The starting design is a helical minibinder of 74 residues, and its target is the immunity protein Imm1 from Micromonosporaceae.

Target sequence: MSYIVSWDGPSAEEPDRGNEVPVSTAQELDLVLDRVNAQAAAENLPYAVQIHQPGRHGAIMIGIGHPERSFVDWLDRSQPHGSGNRYATDPDLPPVSEAIAFDFYGDWTEMPPERTRISPERAREAAREYLHTGQQPSLAWVAG

Starting binder sequence: RRAELIRAVDRLYILFIYKRGSSPEVHEEIFEKVAKKLPDEESVKIFKEIYEMIKENLDEVTFDDLIDKVDELL

In silico complex, binder last:
């Protein structure tokens, strides 16, 4: 079963609709995330990226394109709107002094400093773990 | 038609998670932004019913409920 990577950056095929790219391997996932990172750099605009499996309730959202900080959110779509969601935090990484905004499907959304206590490298590791296991990644999760 | 609607519903669901505490005006702006990307008026009409369902049942509705509603209206 494939995973779908989606974000609202430029798409040559469907410029007005954003991107949905199927991936099946960590190598394919990393290539797509590298593409998102390149788009973020070209536009000076970090993206929120969803990774999910069609027909499954779990999904991961990660930040791509900020050089120092990301976020990792676990979404549980089987629960009432938002109630099953969690965000990851790294206790060794202090909150930033200013909120970092990401493009969430065309909406510029500031993430609170507590929510961006995750490095870009750890966010990508979490995404690979999700793709490998089909399960919520092994991180320190906070309700929210 | 179904694929486009499911993508729109997914985007709306995500945005309402992150903008849950925002004003009704912000929620309306989000709806309109996503709705613009739908291909026809019939799709927008269905999508508007989904939006109303979320607003009326925010703490009780699941993503599956929304998808079931799309399938009912198609």
């Amino acid at each position: 079963m494939s995973y779908i990577v989606s974000w609202d950056g430029p798409s040559a095929e469907e410029p007005d609709r954003g991107n949905e790219v199927p991936v099946s391997t960590a190598q394919e996932l990393d290539l797509v995330l590298d593409r998102v990172n390149a788009q973020a750099a070209a536009e000076n605009l970090p993206y929120a990226v969803q990774i999910h499996q069609p027909g499954r309730h779990g999904a991961i959202m990660i930040g791509i394109g900020h050089p120092e900080r990301s976020f990792v959110d676990w979404l549980d779509r089987s629960q009432p709107h938002g109630s099953g969601n969690r965000y990851a935090t790294d206790p060794d990484l202090p909150p930033v002094s200013e909120a970092i905004a990401f493009d969430f499907y065309g909406d510029w959304t500031e993430m609170p400093p507590e929510r961006t206590r995750i490095s870009p490298e750890r966010a990508r590791e979490a995404a690979r773990e999700y793709l490998h296991t089909g399960q919520q990644p092994s991180l320190a999760w906070v309700a929210g | 038609r179904r694929a486009e609607l499911i993508r729109a519903v997914d985007r709306l669901y995500i945005l309402f998670i992150y903008k849950r505490g925002s004003s009704p005006e912000v929620h309306e702006e989000i709806f309109e932004k996503v709705a613009k990307k739908l291909p026809d008026e019939e799709s927008v009409k269905i999508f508007k019913e989904i939006y109303e369902m979320i607003k009326e049942n925010l703490d009780e509705v699941t993503f599956d409920d929304l998808i079931d509603k799309v399938d009912e209206l198609l």

All structures and outcomes here come from a structural model, so they are plausible predictions that no experiment has checked.

The binder lays its first helix across the target's strands and neighboring loops. On this helix, Ile14, Leu15 and Tyr18 cover a largely hydrophobic patch formed by target Met61, Leu75, Phe104, Tyr105 and Met111. Around them, binder Arg7, Asp10, Arg11 and Lys19 form salt bridges with target Glu20, Arg77, Asp8 and Asp107, respectively. Lys37 on the binder's second helix also pairs with Asp8, while binder Leu58 and Phe63 rest against target His81 and Arg77.

Each trial makes one or more replacements in the template, the best design up to that point, and is compared with it.

## Trial 1: position 54

Ile54Phe is favored by the calculation. Ile54, on the binder's third helix, has no persistent contact with the target, whereas phenylalanine packs against target His81. Binder Ile17 also gains contact with target Leu75. The longer, flat side chain probably offers the histidine ring a surface that isoleucine cannot. Phe54 enters the template.

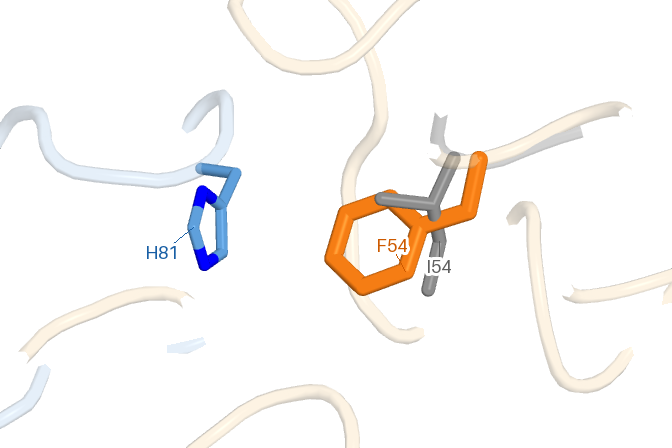
Ile54Phe beside target His81, with the old side chain in gray, the new one in orange and the target in blue. The close-ups each come from a single predicted structure, whose polar contacts are dashed; some don't hold up in repeat predictions, and the text doesn't count them.

## Trial 2: position 63

Phe63Thr scores far below the template. On the binder's fourth helix, either residue packs against target Arg77 and shares a backbone hydrogen bond with it. The losses appear on the first helix, where Tyr13, Ile14 and Ile17 give up contacts with target His81, Gln50 and Leu75. The large ring may help hold that helix in position, and Phe63 stays.

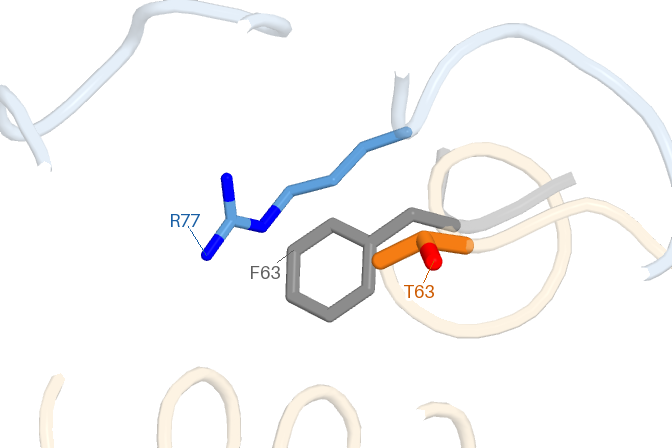
Phe63Thr with target Arg77.

## Trial 3: position 61

Val61Thr is predicted to be neutral. This binder loop residue hydrogen bonds to target His81 backbone to backbone, both before and after. Threonine is shaped much like valine and the bond needs neither side chain, which likely explains the tolerance. The template keeps Val61.

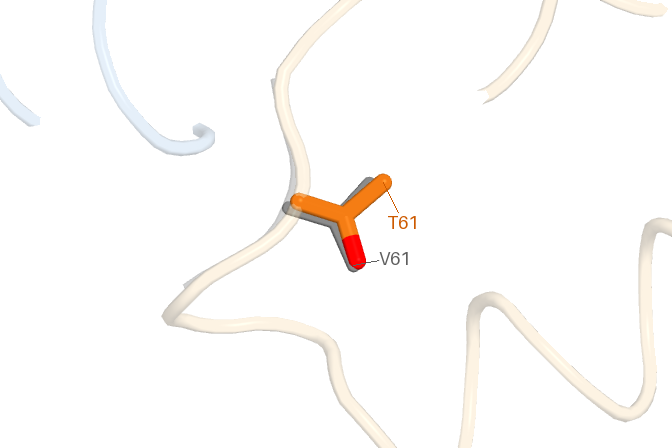
Val61Thr, with no target residue near enough to be drawn.

## Trial 4: position 19

With Lys19Asp, the modelled interaction gets weaker. Binder Lys19 forms a salt bridge with target Asp107 and packs against Thr109. Aspartate loses both and puts a negative charge near Asp107. Turning attraction into repulsion is the likely cost, and lysine is retained.

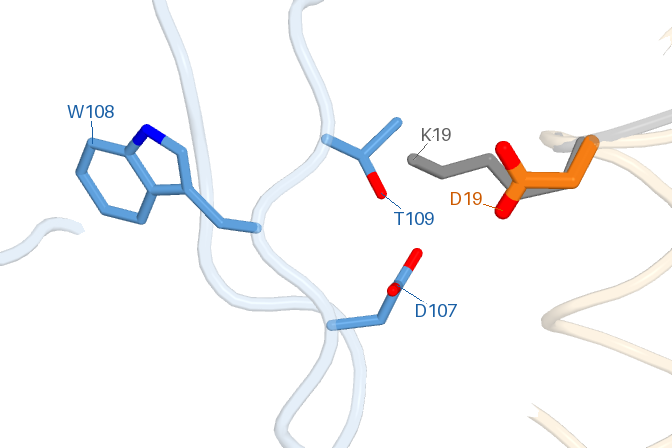
Lys19Asp with target Asp107, Trp108 and Thr109.

## Trial 5: positions 13, 37 and 64

Tyr13Glu/Lys37Asn/Asp64Lys scores about level with the template. Binder Glu13 makes a salt bridge with target Arg77, where tyrosine had packed. Asn37 exchanges the salt bridge to target Asp8 for a hydrogen bond to the Asp16 backbone, and Lys64 loses the aspartate's hydrogen bond to target His57. Gains and losses may cancel, so no single replacement can be called harmless. None is carried forward.

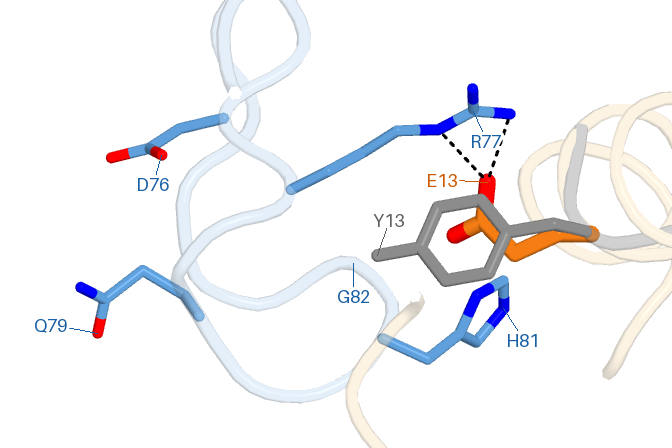
Tyr13Glu with target Asp76, Arg77, Gln79, His81 and Gly82.

## Trial 6: positions 18, 58 and 61

The calculation disfavors Tyr18Glu/Leu58Met/Val61Ile. Binder Tyr18 hydrogen bonds to target Asp73 and packs against Phe104 and Met111. Glutamate gains a salt bridge with target Arg115, but leaves Met111 and brings like charge close to Asp73. In the binder's loop, Met58 and Ile61 preserve contact with target His81. Glu18 is therefore the likeliest cause, although it is not tested alone. The template is unchanged.

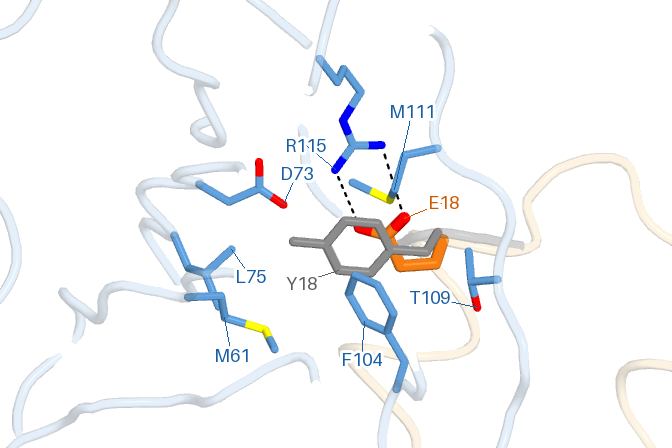
Tyr18Glu with target residues including Asp73, Phe104, Met111 and Arg115.

## Trial 7: position 11

Arg11Trp is predicted to be beneficial. In the current template, binder Arg11 pairs with target Glu20 and packs against Tyr105. Tryptophan gives up the salt bridge, but lies against target Ser6, Gln50, Met61, Phe104 and Tyr105, with a hydrogen bond to Ser6. Binder Arg7 also gains a hydrogen bond to Tyr105.

An indole combines a broad nonpolar face with a hydrogen bond donor, which seems to suit this partly polar hollow. Trp11 joins Phe54 in the template.

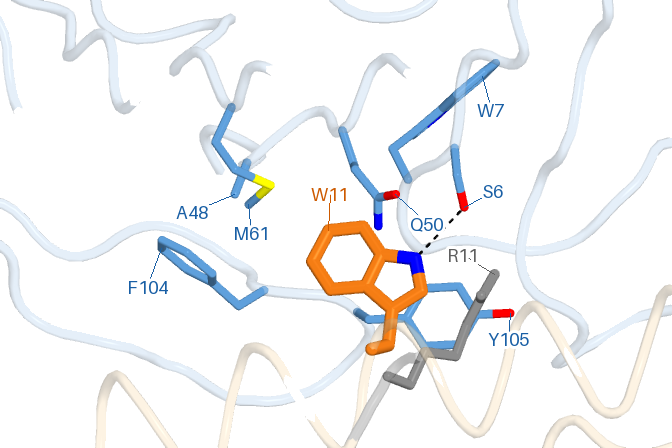
Arg11Trp with target residues including Ser6, Gln50, Met61, Phe104 and Tyr105.

## Trial 8: position 37

Lys37Glu is markedly inferior by the score. Binder Lys37 pairs with target Asp8 and packs against Arg17 and Tyr105, while glutamate makes only a hydrogen bond to Tyr105. Binder Arg7 also loses Tyr105, and Trp11 loses its bond to target Ser6. The charge reversal appears to unsettle the neighboring contacts, and it is dropped.

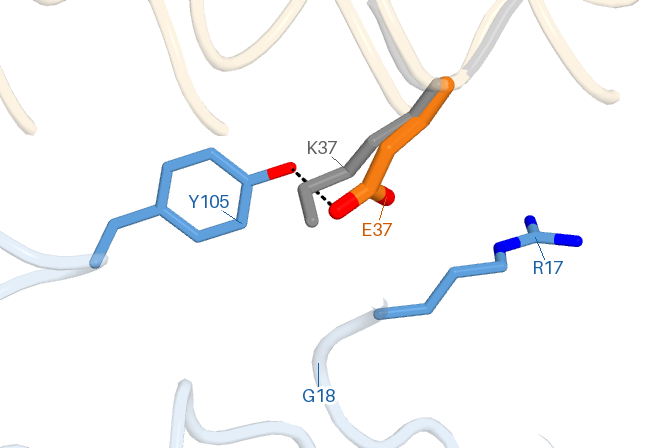
Lys37Glu with target Arg17, Gly18 and Tyr105, the old binder overlaid on the new pose.

## Trial 9: positions 15, 17 and 38

The modelled interaction gets much weaker with Leu15Phe/Ile17Ala/Leu38Phe. Binder Leu15 fits against target Phe104 and Asp107, but phenylalanine meets Tyr105 instead. Ala17 trades packing against target Gly82 for a backbone hydrogen bond to His81, and Phe38 loses leucine's glancing contact with target Arg17. The bond from binder Trp11 to Ser6 also disappears. These size changes may reseat the first helix, but their effects cannot be separated. All are discarded.

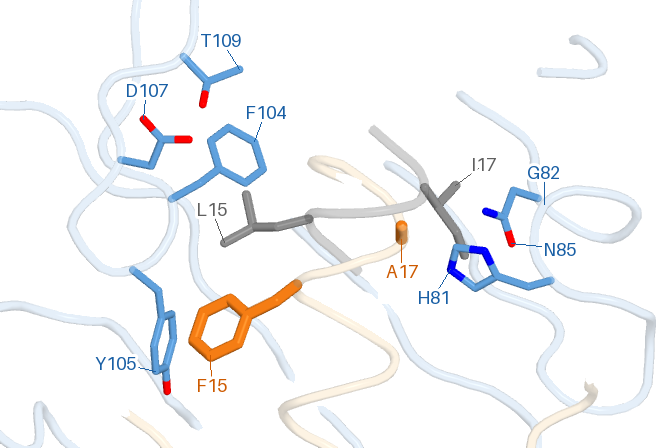
Leu15Phe and Ile17Ala with target residues including His81, Gly82, Phe104, Tyr105 and Asp107.

## Trial 10: position 11

Trp11Ser is strongly disfavored by the calculation. Of the tryptophan's target partners, serine touches only Tyr105, and the hydrogen bond to Ser6 is gone. Binder Asp10 regains a hydrogen bond to target Gln50, but this evidently cannot make up for the vacated hollow. Trp11 remains.

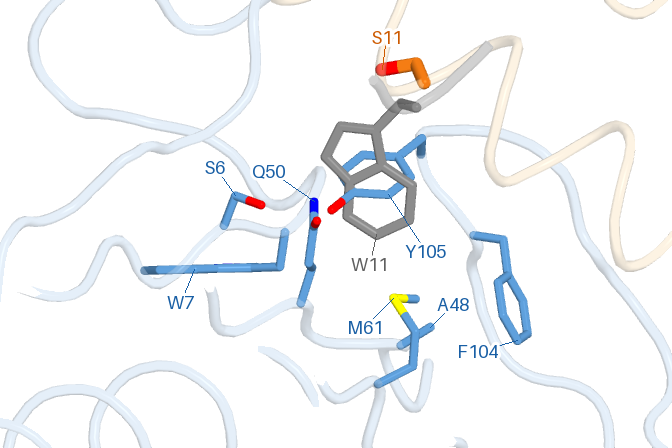
Trp11Ser with target residues including Ser6, Gln50, Met61, Phe104 and Tyr105.

## Trial 11: position 37

Lys37Gln scores well below the template, by a large margin. Glutamine still packs against target Arg17, but loses Tyr105 and the Asp8 salt bridge, and binder Trp11 again loses its bond to Ser6. Because glutamine is uncharged, repulsion alone is unlikely to explain the sensitivity here. The lysine's own contacts seem to matter, and it is kept.

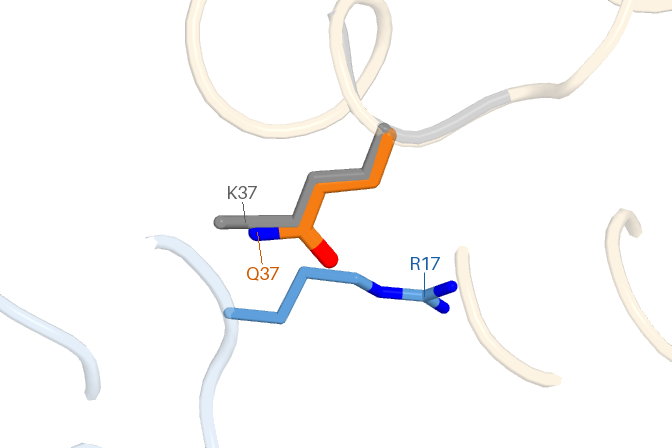
Lys37Gln with target Arg17, the old binder superposed on the new pose.

## Trial 12: position 10

Asp10Lys is predicted to be deleterious. Binder Asp10 pairs with target Arg77. Lysine instead forms a salt bridge with target Glu20, packs against Gln50 and His52, and hydrogen bonds to Ser6, while binder Trp11 loses its own bond to that serine. The added contacts appear to be worth less than those they displace, so Asp10 stays.

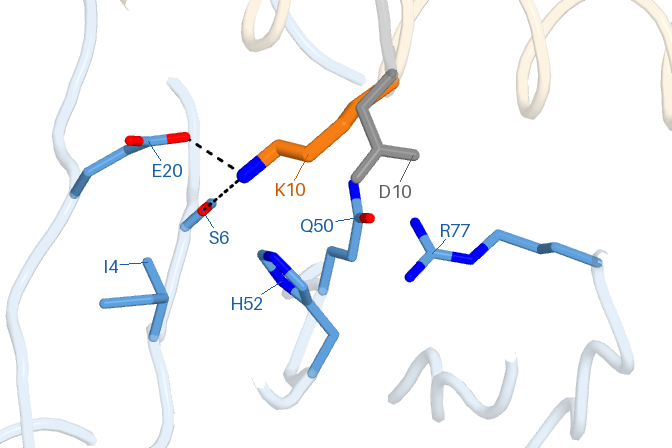
Asp10Lys with target Ile4, Ser6, Glu20, Gln50, His52 and Arg77.

## Trial 13: position 37

By the score, Lys37Tyr is far inferior. Tyrosine hydrogen bonds to target Asp8 and packs along Asp16, Arg17 and Gly18, but the salt bridge and Tyr105 contact are lost, as is the bond from binder Trp11 to Ser6. Glutamate, glutamine and tyrosine all disturb that bond, suggesting that Lys37 helps seat the tryptophan. This could also explain why Asn37 was tolerated in a combination that predates Trp11. Lysine remains in place.

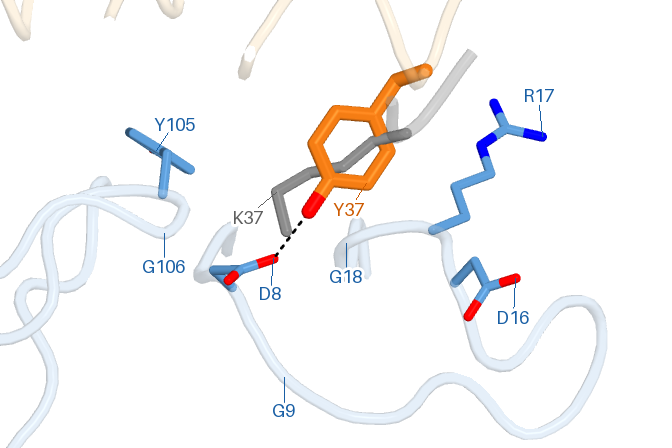
Lys37Tyr with target residues including Asp8, Asp16, Arg17, Gly18 and Tyr105.

## Trial 14: position 39

Pro39Val makes the modelled interaction much weaker. Either residue in this binder loop only grazes target Arg17, so direct contacts do not explain the result. Elsewhere, binder Arg7 loses target Tyr105 and Leu15 loses Asp107. Proline's rigidity may shape the loop after the second helix, and it is retained.

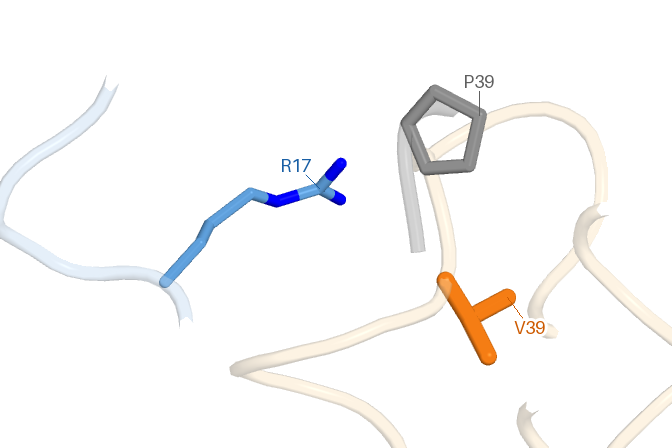
Pro39Val with target Arg17, the old binder laid over the new pose.

## Trial 15: positions 7, 11 and 63

Arg7Lys/Trp11Tyr/Phe63Met is predicted to be strongly deleterious. Binder Lys7 still touches target Glu20, but lacks arginine's salt bridge there and its hydrogen bond to Tyr105. Tyr11 keeps only Tyr105 among the tryptophan's partners, while Met63 continues to pack against target Arg77. The resemblance to Trp11Ser points to position 11, although the other replacements may contribute. None is adopted.

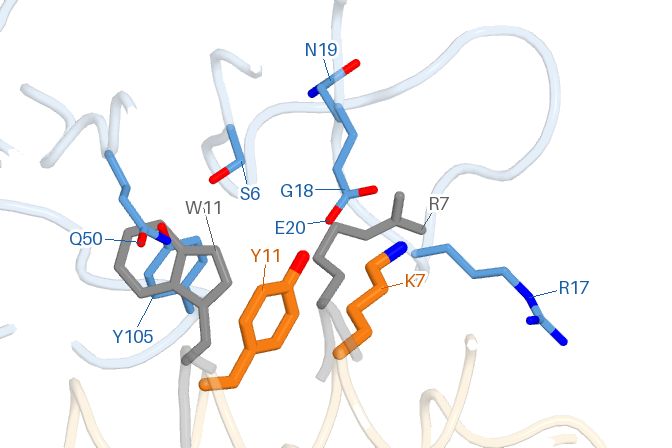
Trp11Tyr and Arg7Lys with target residues including Ser6, Glu20, Gln50 and Tyr105.

## Trial 16: positions 7, 17 and 20

Arg7Tyr/Ile17Leu/Arg20Thr scores above the template. Binder Tyr7 gives up the salt bridge to target Glu20 and the hydrogen bond to Tyr105, and packs against Ile4 and Glu20. Leu17 adds target His81 to the existing contact with Gly82, while Thr20 loses arginine's hydrogen bond to the His81 backbone. Broader packing plausibly outweighs the lost polar bonds, but the credit belongs to the group. All three are carried forward.

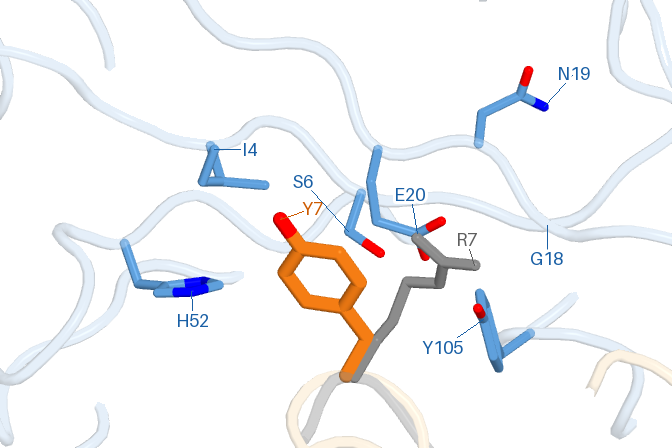
Arg7Tyr with target residues including Ile4, Glu20, His52 and Tyr105.

## The final design

The best design carries Arg7Tyr/Arg11Trp/Ile17Leu/Arg20Thr/Ile54Phe. It scores far above the starting design, and its interface is predicted with confidence.

Final binder sequence: RRAELIYAVDWLYILFLYKTGSSPEVHEEIFEKVAKKLPDEESVKIFKEIYEMFKENLDEVTFDDLIDKVDELL

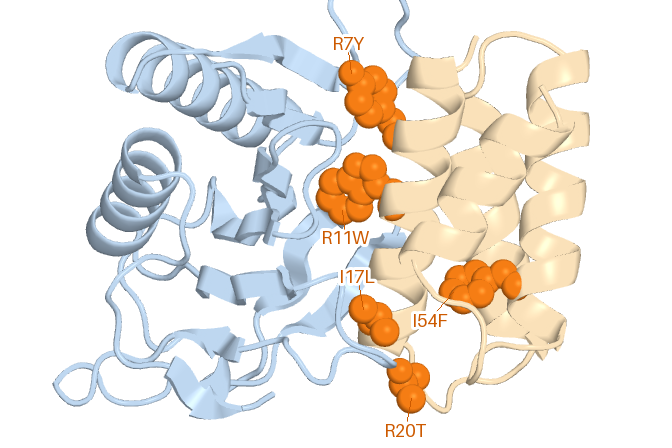
The final complex, with the target in pale blue, the binder in pale orange and side chains that differ from the start as orange spheres.

## What the target wants

The predictions favor a first helix that covers the target's hydrophobic patch closely. The clearest preference is for tryptophan at binder position 11, packing against target Met61, Phe104 and Tyr105 and hydrogen bonding to Ser6. Beside it, the best design keeps aliphatic Ile14 and Leu15, plus Tyr18, whose hydroxyl meets target Asp73. Tyr7 and Leu17 extend the packing, though they are supported only together with Thr20. Phenylalanine is favored at binder positions 54 and 63, even though Phe54 has no steady target contact in the final model.

Around this core, the predictions favor complementary charges: binder Asp10 against target Arg77, Lys19 against Asp107, and Lys37 against Asp8. They argue against reversing these charges, shrinking Trp11 or Phe63, and exchanging Pro39 for valine. New contacts tend not to pay when they come at the expense of the tryptophan's fit against Ser6.